# Fitting an antibody to a YtkA-like domain

Exposed strands rich in polar and acidic side chains are awkward to bind: water already suits them, so a binder must repay the hydrogen bonds it displaces. That is the problem this YtkA-like domain-containing protein from Bacillaceae poses for an antibody Fv. No binder here was made or tested; structures and outcomes alike are computed.

Target: MEVISTNTKSKDQDISMTLHHSVKNQDIYVECIVTPNFKFKENSKAKKEGEGQVIVYVDNKKWGSFAKGAFILKGVPKGEHILTVKLLHNDETEYGVEQTIQVEI

Starting design: VH: EVQLVESGGGLVQPGGSLRLSCAASGFTVSDSVIHWVRQAPGKGLEWVASINLVTSSISYADSVKGRFTISADTSKNTAYLQMNSLRAEDTAVYYCARAGNVPGSGAAAYWGQGTLVTVSS VL: DIQMTQSPSSLSASVGDRVTITCRASQSIGSTLAWYQQKPGKAPKLLIYSARKLASGVPSRFSGSRSGTDFTLTISSLQPEDFATYYCQQVPLGSGQTSTFGQGTKVEIK

A model of the two together, with the target as the first chain:
Amino acid sequence: MEVISTNTKSKDQDISMTLHHSVKNQDIYVECIVTPNFKFKENSKAKKEGEGQVIVYVDNKKWGSFAKGAFILKGVPKGEHILTVKLLHNDETEYGVEQTIQVEI
Amino acid sequence: EVQLVESGGGLVQPGGSLRLSCAASGFTVSDSVIHWVRQAPGKGLEWVASINLVTSSISYADSVKGRFTISADTSKNTAYLQMNSLRAEDTAVYYCARAGNVPGSGAAAYWGQGTLVTVSS
Amino acid sequence: DIQMTQSPSSLSASVGDRVTITCRASQSIGSTLAWYQQKPGKAPKLLIYSARKLASGVPSRFSGSRSGTDFTLTISSLQPEDFATYYCQQVPLGSGQTSTFGQGTKVEIK
Repeated sequence: MEVISTNTKSKDQDISMTLHHSVKNQDIYVECIVTPNFKFKENSKAKKEGEGQVIVYVDNKKWGSFAKGAFILKGVPKGEHILTVKLLHNDETEYGVEQTIQVEI
Repeated sequence: EVQLVESGGGLVQPGGSLRLSCAASGFTVSDSVIHWVRQAPGKGLEWVASINLVTSSISYADSVKGRFTISADTSKNTAYLQMNSLRAEDTAVYYCARAGNVPGSGAAAYWGQGTLVTVSS
Repeated sequence: DIQMTQSPSSLSASVGDRVTITCRASQSIGSTLAWYQQKPGKAPKLLIYSARKLASGVPSRFSGSRSGTDFTLTISSLQPEDFATYYCQQVPLGSGQTSTFGQGTKVEIK
């Protein structure tokens, strides 16, 4: 199991996102740490700075959105893939913080 | 079959502006990553800009940042490169290219034949 | 930005020769490297993606390999149609990341 992480932060607000991931079988376990003072919010539609969710793409296809800092991408086909995670406000507008990593299943 | 056709090249004075078009057929640009790559006469390839229309992500080479804008009009299945404040060193053949159906790769599997931009007094 | 240093800048070889072209990344890029062939007056053609995977329709005499930040394109038995310039590219991962091509290797067939 190889852990590869990168760090990206917002230019205007010092918000940064650190990804940690691991692969078990065909599942990708993702931990998304957003600092400072960020809260993942379920079931909120209001735009509020410091709150939000992530949208996840695998191979340029939307996989899902998550309002939590840890989640699993289940059943990823074998091979090399590009995983993109973007930080969003709850109204789906962008913070401008994102990371893309290559993973092998 | 996938095709990309660039247009809008020509002769322009330094400081001028030009808009390149990349008309796509055989695929939908909204499902794609489109690249602009240029090649100065007798020189190598230089990546200029990319737009990932799936993730809504855009990137630019430092040499063009602030002067060039990549965009797309999904209703016309066309990508654009707006070039402002043009300089002599921007003289090149400009290619548009698309990342293909190659899994896990942003590599450009499909290329247009290019359009020449000449920046000269 | 990542620099891609490609060598040699040119070479001459005979039909049937084994040809090796090397590309070195200035920092780790994993396997996010592609190889292209370009003939005079033509657009580039993708040969290898993800460092070692053969693109559709590309002859099996072409292969790619990786050792750390060193990447190699090999033509096992050079053919007359392989006269061209070859480029490596650090492929952008798509999310605000930049990309860099090597400076190219011109292969001349004697």

Numbering runs sequentially along each chain. Initially, heavy-chain CDR-H2 meets target Tyr57, Asn60, Lys86 and Glu98, while the light-chain loops reach from target Glu80 and Gln102 across Ile82 to Glu98.

## Tyrosine in place of heavy-chain Thr55, tryptophan in place of heavy-chain Ser56, methionine in place of light-chain Leu93

Which binds more tightly, this variant or the starting design?

Result: The start, predictions say. Thr55 rests against target Tyr57, Ser56 grazes Lys86 and Glu94, and Leu93 covers Ile82 and Thr100. The variant has no reliable pose, leaving the culprit unclear.

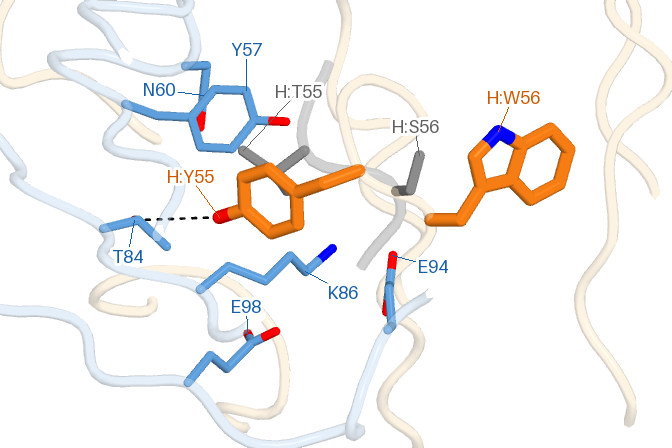
Heavy-chain Tyr55 and Trp56 near target Tyr57 and Lys86, with old side chains gray, new ones orange and target residues blue. Here and below, any dashes link polar atoms that lie close in one sampled model; the text counts only contacts that most of the models share.

## Valine in place of heavy-chain Asn52, threonine in place of light-chain Ser50

Would these replacements hurt the binder's grip?

Result: Yes, predicted binding weakens. Asn52 hydrogen-bonds to target Asn60, and Ser50 to target Glu80. Valine's side chain cannot hydrogen-bond, which may explain why docking becomes uncertain.

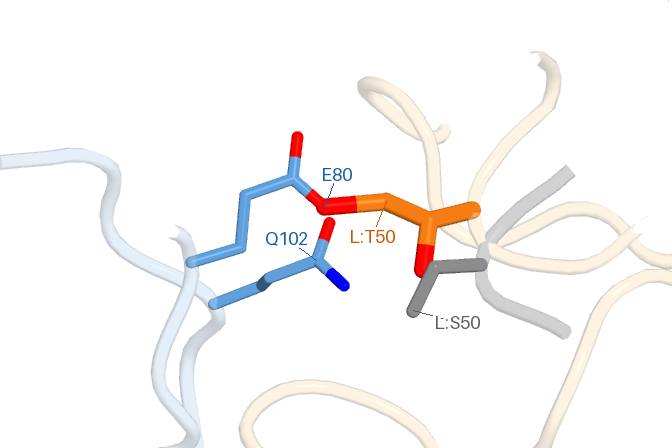
Light-chain Thr50 near target Glu80 and Gln102.

## Lysine in place of heavy-chain Ser57, serine in place of light-chain Thr32, threonine in place of light-chain Ser95

What does this do to affinity?

Result: Reduces it, in the model. Both original serines hydrogen-bond to target Glu98, and Thr32 leans on target Gln102. No clear pose emerges; larger side chains may crowd the glutamate.

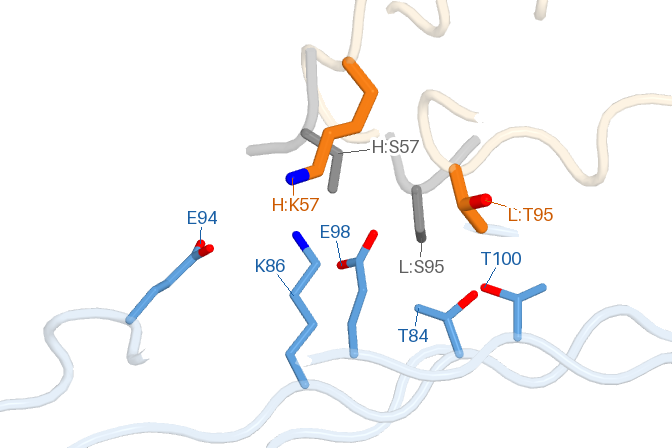
Light-chain Thr95 and heavy-chain Lys57 near target Glu98 and Thr100.

## Aspartate in place of light-chain Gly94

Would this help or hurt the interaction?

Result: Hurt, by prediction. Gly94 has no lasting target contact, and the variant cannot be placed reliably, so contacts offer no explanation.

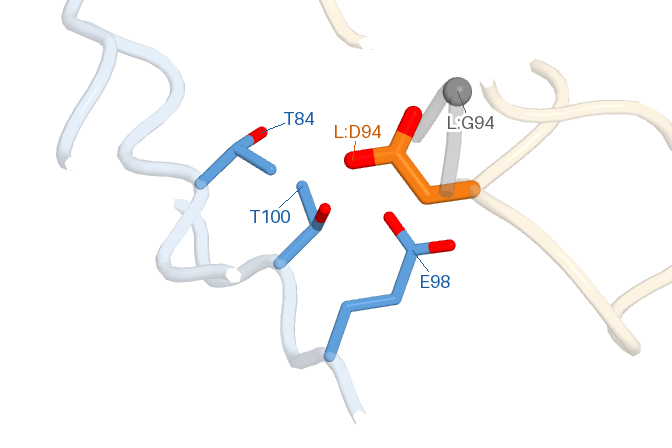
Light-chain Asp94, laid onto the earlier pose, near target Glu98 and Thr100.

## Tyrosine in place of heavy-chain Ser56

Which holds tighter, this variant or the best design so far?

Result: The best design so far, as modelled. Ser56 only brushes target Lys86 and Glu94. Tyrosine leaves the pose unresolved, suggesting that a ring suits this charged spot poorly.

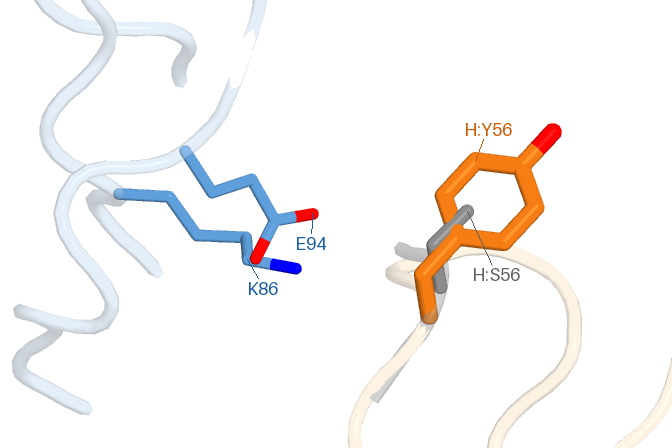
Heavy-chain Tyr56 near target Lys86 and Glu94.

## Glycine in place of heavy-chain Ser57, alanine in place of light-chain Ser31, aspartate in place of light-chain Ser50

Would this loosen the grip?

Result: Yes, it is expected to, and docking becomes unclear. Ser31 hardly reaches target Gln102, but glycine removes the hydroxyl serving target Glu98, and aspartate may repel Ser50's partner, target Glu80.

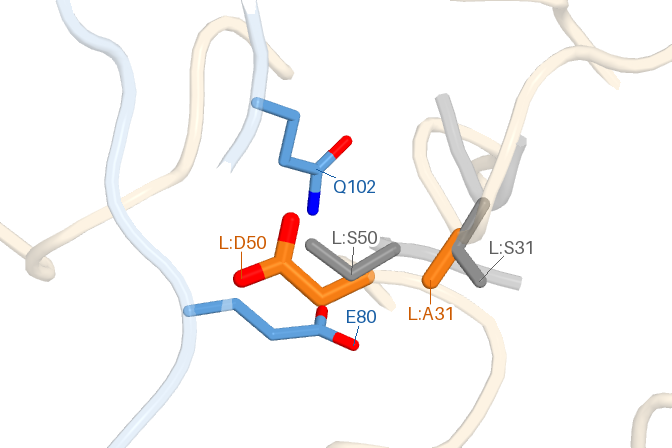
Light-chain Asp50 and Ala31 near target Glu80 and Gln102.

## Serine in place of light-chain Leu93

What happens to affinity?

Result: Predicted affinity falls. Leucine lies against target Ile82 and Thr100. Small, polar serine probably cannot cover that patch, and no dependable pose remains.

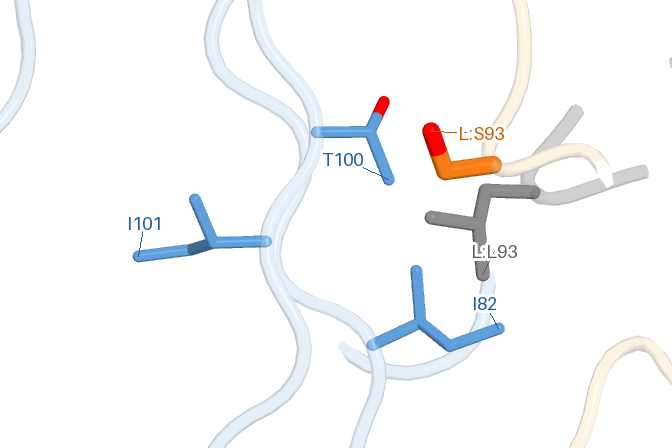
Light-chain Ser93 near target Ile82 and Thr100.

## Arginine in place of heavy-chain Ser57, threonine in place of light-chain Ser31

Does this pair help or hurt?

Result: It hurts computed binding and leaves the pose uncertain. Ser31 merely skims target Gln102, whereas Ser57 hydrogen-bonds to target Glu98. Arginine may be too long there, despite its complementary charge.

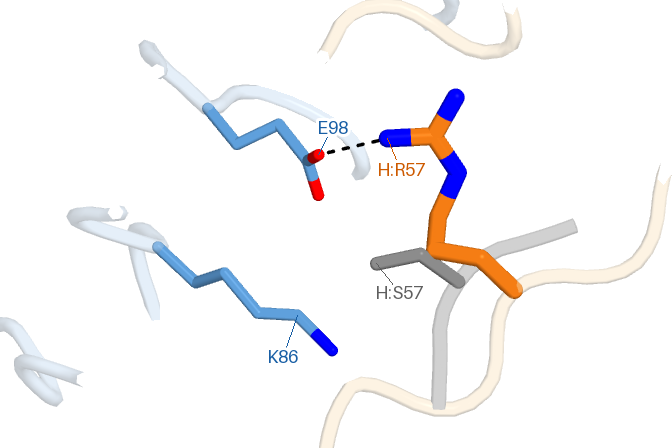
Heavy-chain Arg57 near target Lys86 and Glu98.

## Alanine in place of heavy-chain Ser105

Which binds better, this variant or the best design so far?

Result: Predictions favor the latter, still the starting design. Ser105 scarcely meets target Ile82, which does not explain why alanine unsettles the pose.

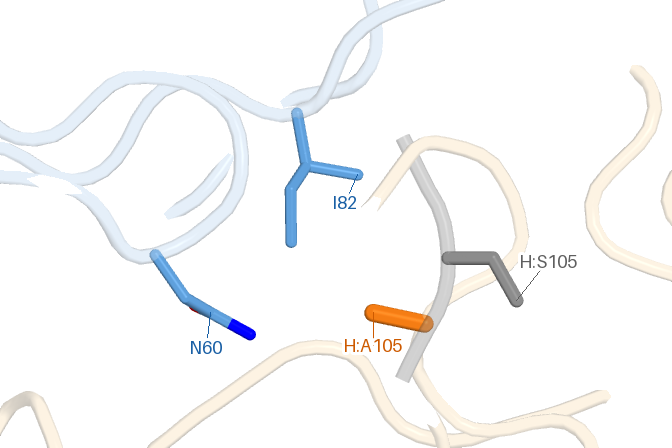
Heavy-chain Ala105 near target Asn60 and Ile82.

## Arginine in place of heavy-chain Ser56, threonine in place of both heavy-chain Val102 and light-chain Ser31

Would this weaken the hold?

Result: No, predicted binding improves, and all three replacements carry forward. Where the serines made glancing contact, Arg56 forms a salt bridge with target Glu2, and Thr31 hydrogen-bonds to target Glu80 and Gln102. Heavy-chain position 102 still lacks steady contact.

The pose shifts too, bringing heavy-chain Ile51 and Leu53 against target Ile4. Pairing with target acids plausibly helps, but no replacement earns sole credit.

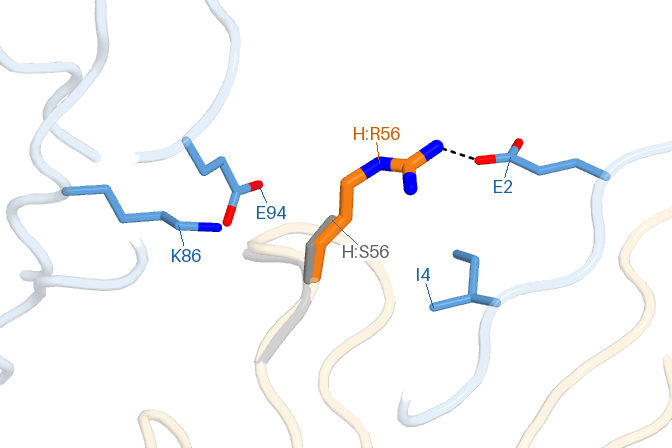
Heavy-chain Arg56 near target Glu2 and Glu94, with the old binder laid onto the new pose.

## Tyrosine in place of heavy-chain Leu53, glutamate in place of heavy-chain Pro103

How does affinity respond?

Result: It drops sharply in the model, with no trustworthy pose. Leu53 sits against target Ile4, and Pro103 grazes target Asp59, Glu80 and His81. Tyrosine may fit badly, and glutamate may repel those acids.

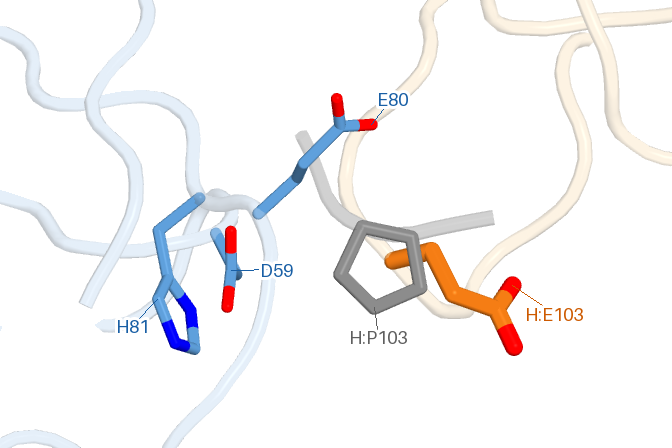
Heavy-chain Glu103 near target Asp59, Glu80 and His81.

## Tyrosine in place of heavy-chain Gly106, aspartate in place of light-chain Gly94

Would these help or hurt?

Result: Help, by prediction, and both are kept. Gly106 hardly reached target Ile82; tyrosine lies against it and hydrogen-bonds to target Asn60. Asp94 adds a hydrogen bond to target Thr100, although some packing elsewhere is lost.

This aspartate fared worse alone, so either tyrosine outweighs it or the altered surroundings suit it better.

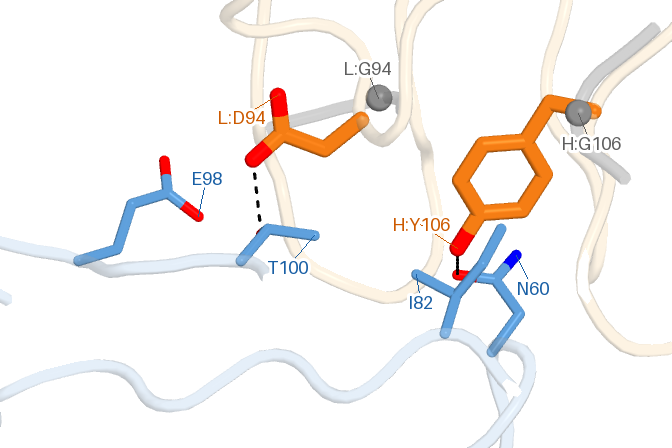
Heavy-chain Tyr106 and light-chain Asp94 near target Asn60, Ile82 and Thr100.

## Isoleucine in place of heavy-chain Val33

Which binds more tightly, this variant or the best design so far?

Result: The variant, as computed, so it carries forward. Valine only brushed target Asn60, while the longer isoleucine nestles against it. That fit apparently outweighs the hydrogen bonds lost by heavy-chain Tyr106 and light-chain Thr31.

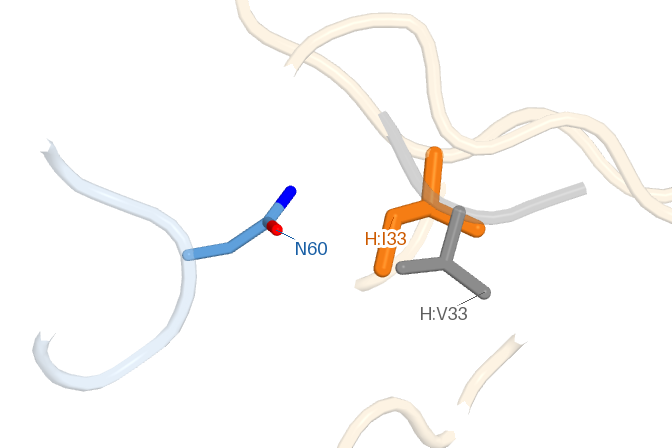
Heavy-chain Ile33 near target Asn60.

## Lysine in place of heavy-chain Leu53, glutamine in place of heavy-chain Arg56, serine in place of heavy-chain Gly104

Would the grip suffer?

Result: Yes, predicted binding weakens greatly. Positions 53 and 56 now make little or no contact with either old or new side chains. Gly104's backbone hydrogen bond to target Asp59 gives way to serine pressing on target Glu80, and the pose moves. There may be no room for a side chain here.

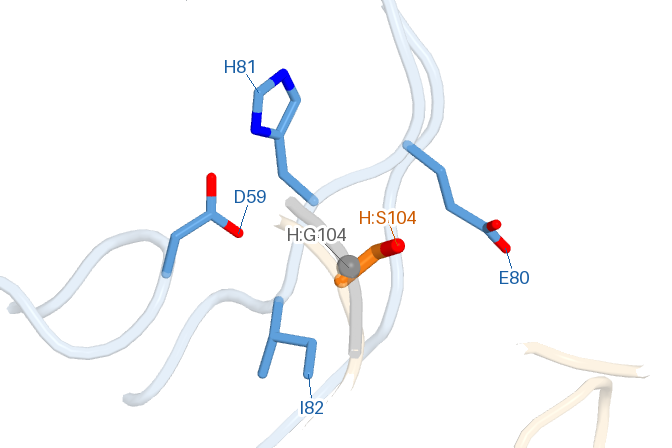
Heavy-chain Ser104 near target Asp59 and Glu80.

## Serine in place of heavy-chain Ile33, histidine in place of heavy-chain Ile58, asparagine in place of heavy-chain Gly104

What do these do to affinity?

Result: Modelled affinity falls steeply, and no settled pose appears. Ile58 has no stable contact, so likelier causes are disturbing Ile33's fit against target Asn60 and Gly104's bond to target Asp59.

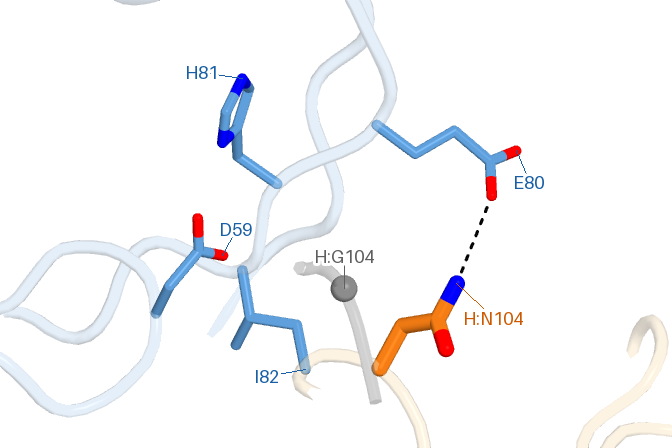
Heavy-chain Asn104 near target Asp59 and Glu80.

## Asparagine in place of heavy-chain Arg56, tyrosine in place of heavy-chain Pro103, histidine in place of light-chain Ser50

Is this a help or a hindrance?

Result: A large hindrance to predicted binding. All three original residues touch the target only lightly. Asn56 stays marginal, Tyr103 rests on target Asp59 and His81, and His50 hydrogen-bonds to target Glu80 and Gln102. These richer contacts do not explain the loss.

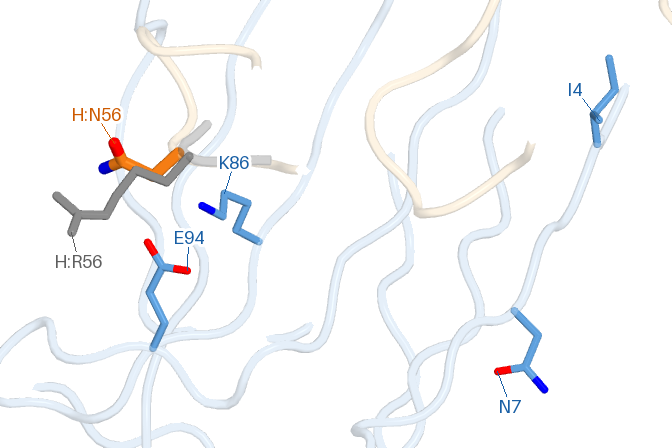
Heavy-chain Asn56 near target Lys86 and Glu94.

## Alanine in place of light-chain Gly30, glycine in place of light-chain Pro92, asparagine in place of light-chain Gly96

Does this variant or the best design so far hold tighter?

Result: The variant, by prediction, and its replacements stay. None of the old residues made steady contact. Now Asn96 hydrogen-bonds to the backbone of target Glu98, Ala30 grazes target Gln102, and Gly92 remains unengaged. Light-chain Thr31 regains hydrogen bonds and heavy-chain Gly104 reaches target Gln102, suggesting that the loops settle better together.

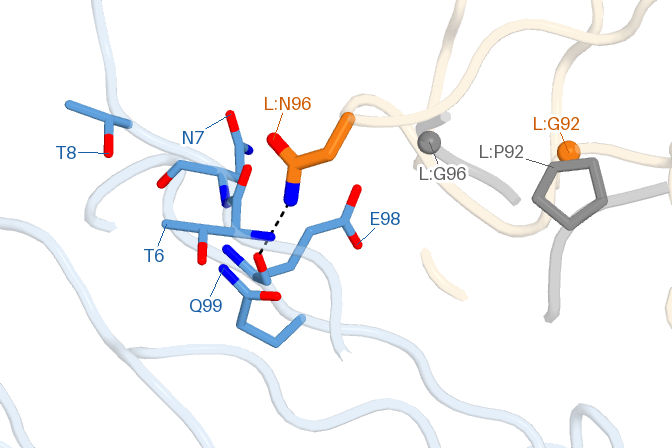
Light-chain Asn96 and Gly92 with target Glu98 and Gln99, the old binder laid onto the new pose.

## What this target wants

That variant is the best overall, predicted to bind far better than the start.

Final design: VH: EVQLVESGGGLVQPGGSLRLSCAASGFTVSDSIIHWVRQAPGKGLEWVASINLVTRSISYADSVKGRFTISADTSKNTAYLQMNSLRAEDTAVYYCARAGNTPGSYAAAYWGQGTLVTVSS VL: DIQMTQSPSSLSASVGDRVTITCRASQSIATTLAWYQQKPGKAPKLLIYSARKLASGVPSRFSGSRSGTDFTLTISSLQPEDFATYYCQQVGLDSNQTSTFGQGTKVEIK

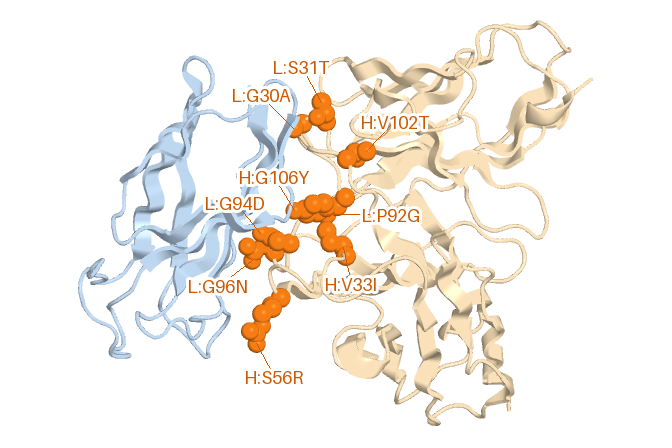
The final complex, target pale blue and binder pale orange, with side chains changed from the start as orange spheres.

The predictions favor nonpolar cover for target Asn60 and Ile82, supplied by heavy-chain Ile33 and Tyr106 and light-chain Leu93. Single replacements support Ile33 and Leu93 directly. Alongside, heavy-chain Val54 and Thr55 cover target Tyr57, and heavy-chain Asn52 hydrogen-bonds to target Asn60.

Around the acids, they favor compact hydrogen-bonding groups and well-placed positive charges. Light-chain Thr31, Ser50, Arg52 and Lys53 serve target Glu80, while heavy-chain Arg56 ends up paired with target Glu94. Heavy-chain Ser57 and the polar light-chain stretch from Asp94 to Gln97 hold the target strand bearing Glu98 and Thr100. Heavy-chain Gly104 bonds through its backbone.

The predictions disfavor rings at heavy-chain position 56, alanine at heavy-chain 105 and serine at light-chain 93. More tentatively, since these came with other replacements, they argue against changing heavy-chain Ser57 or Gly104 and against adding acids beside target Asp59 and Glu80.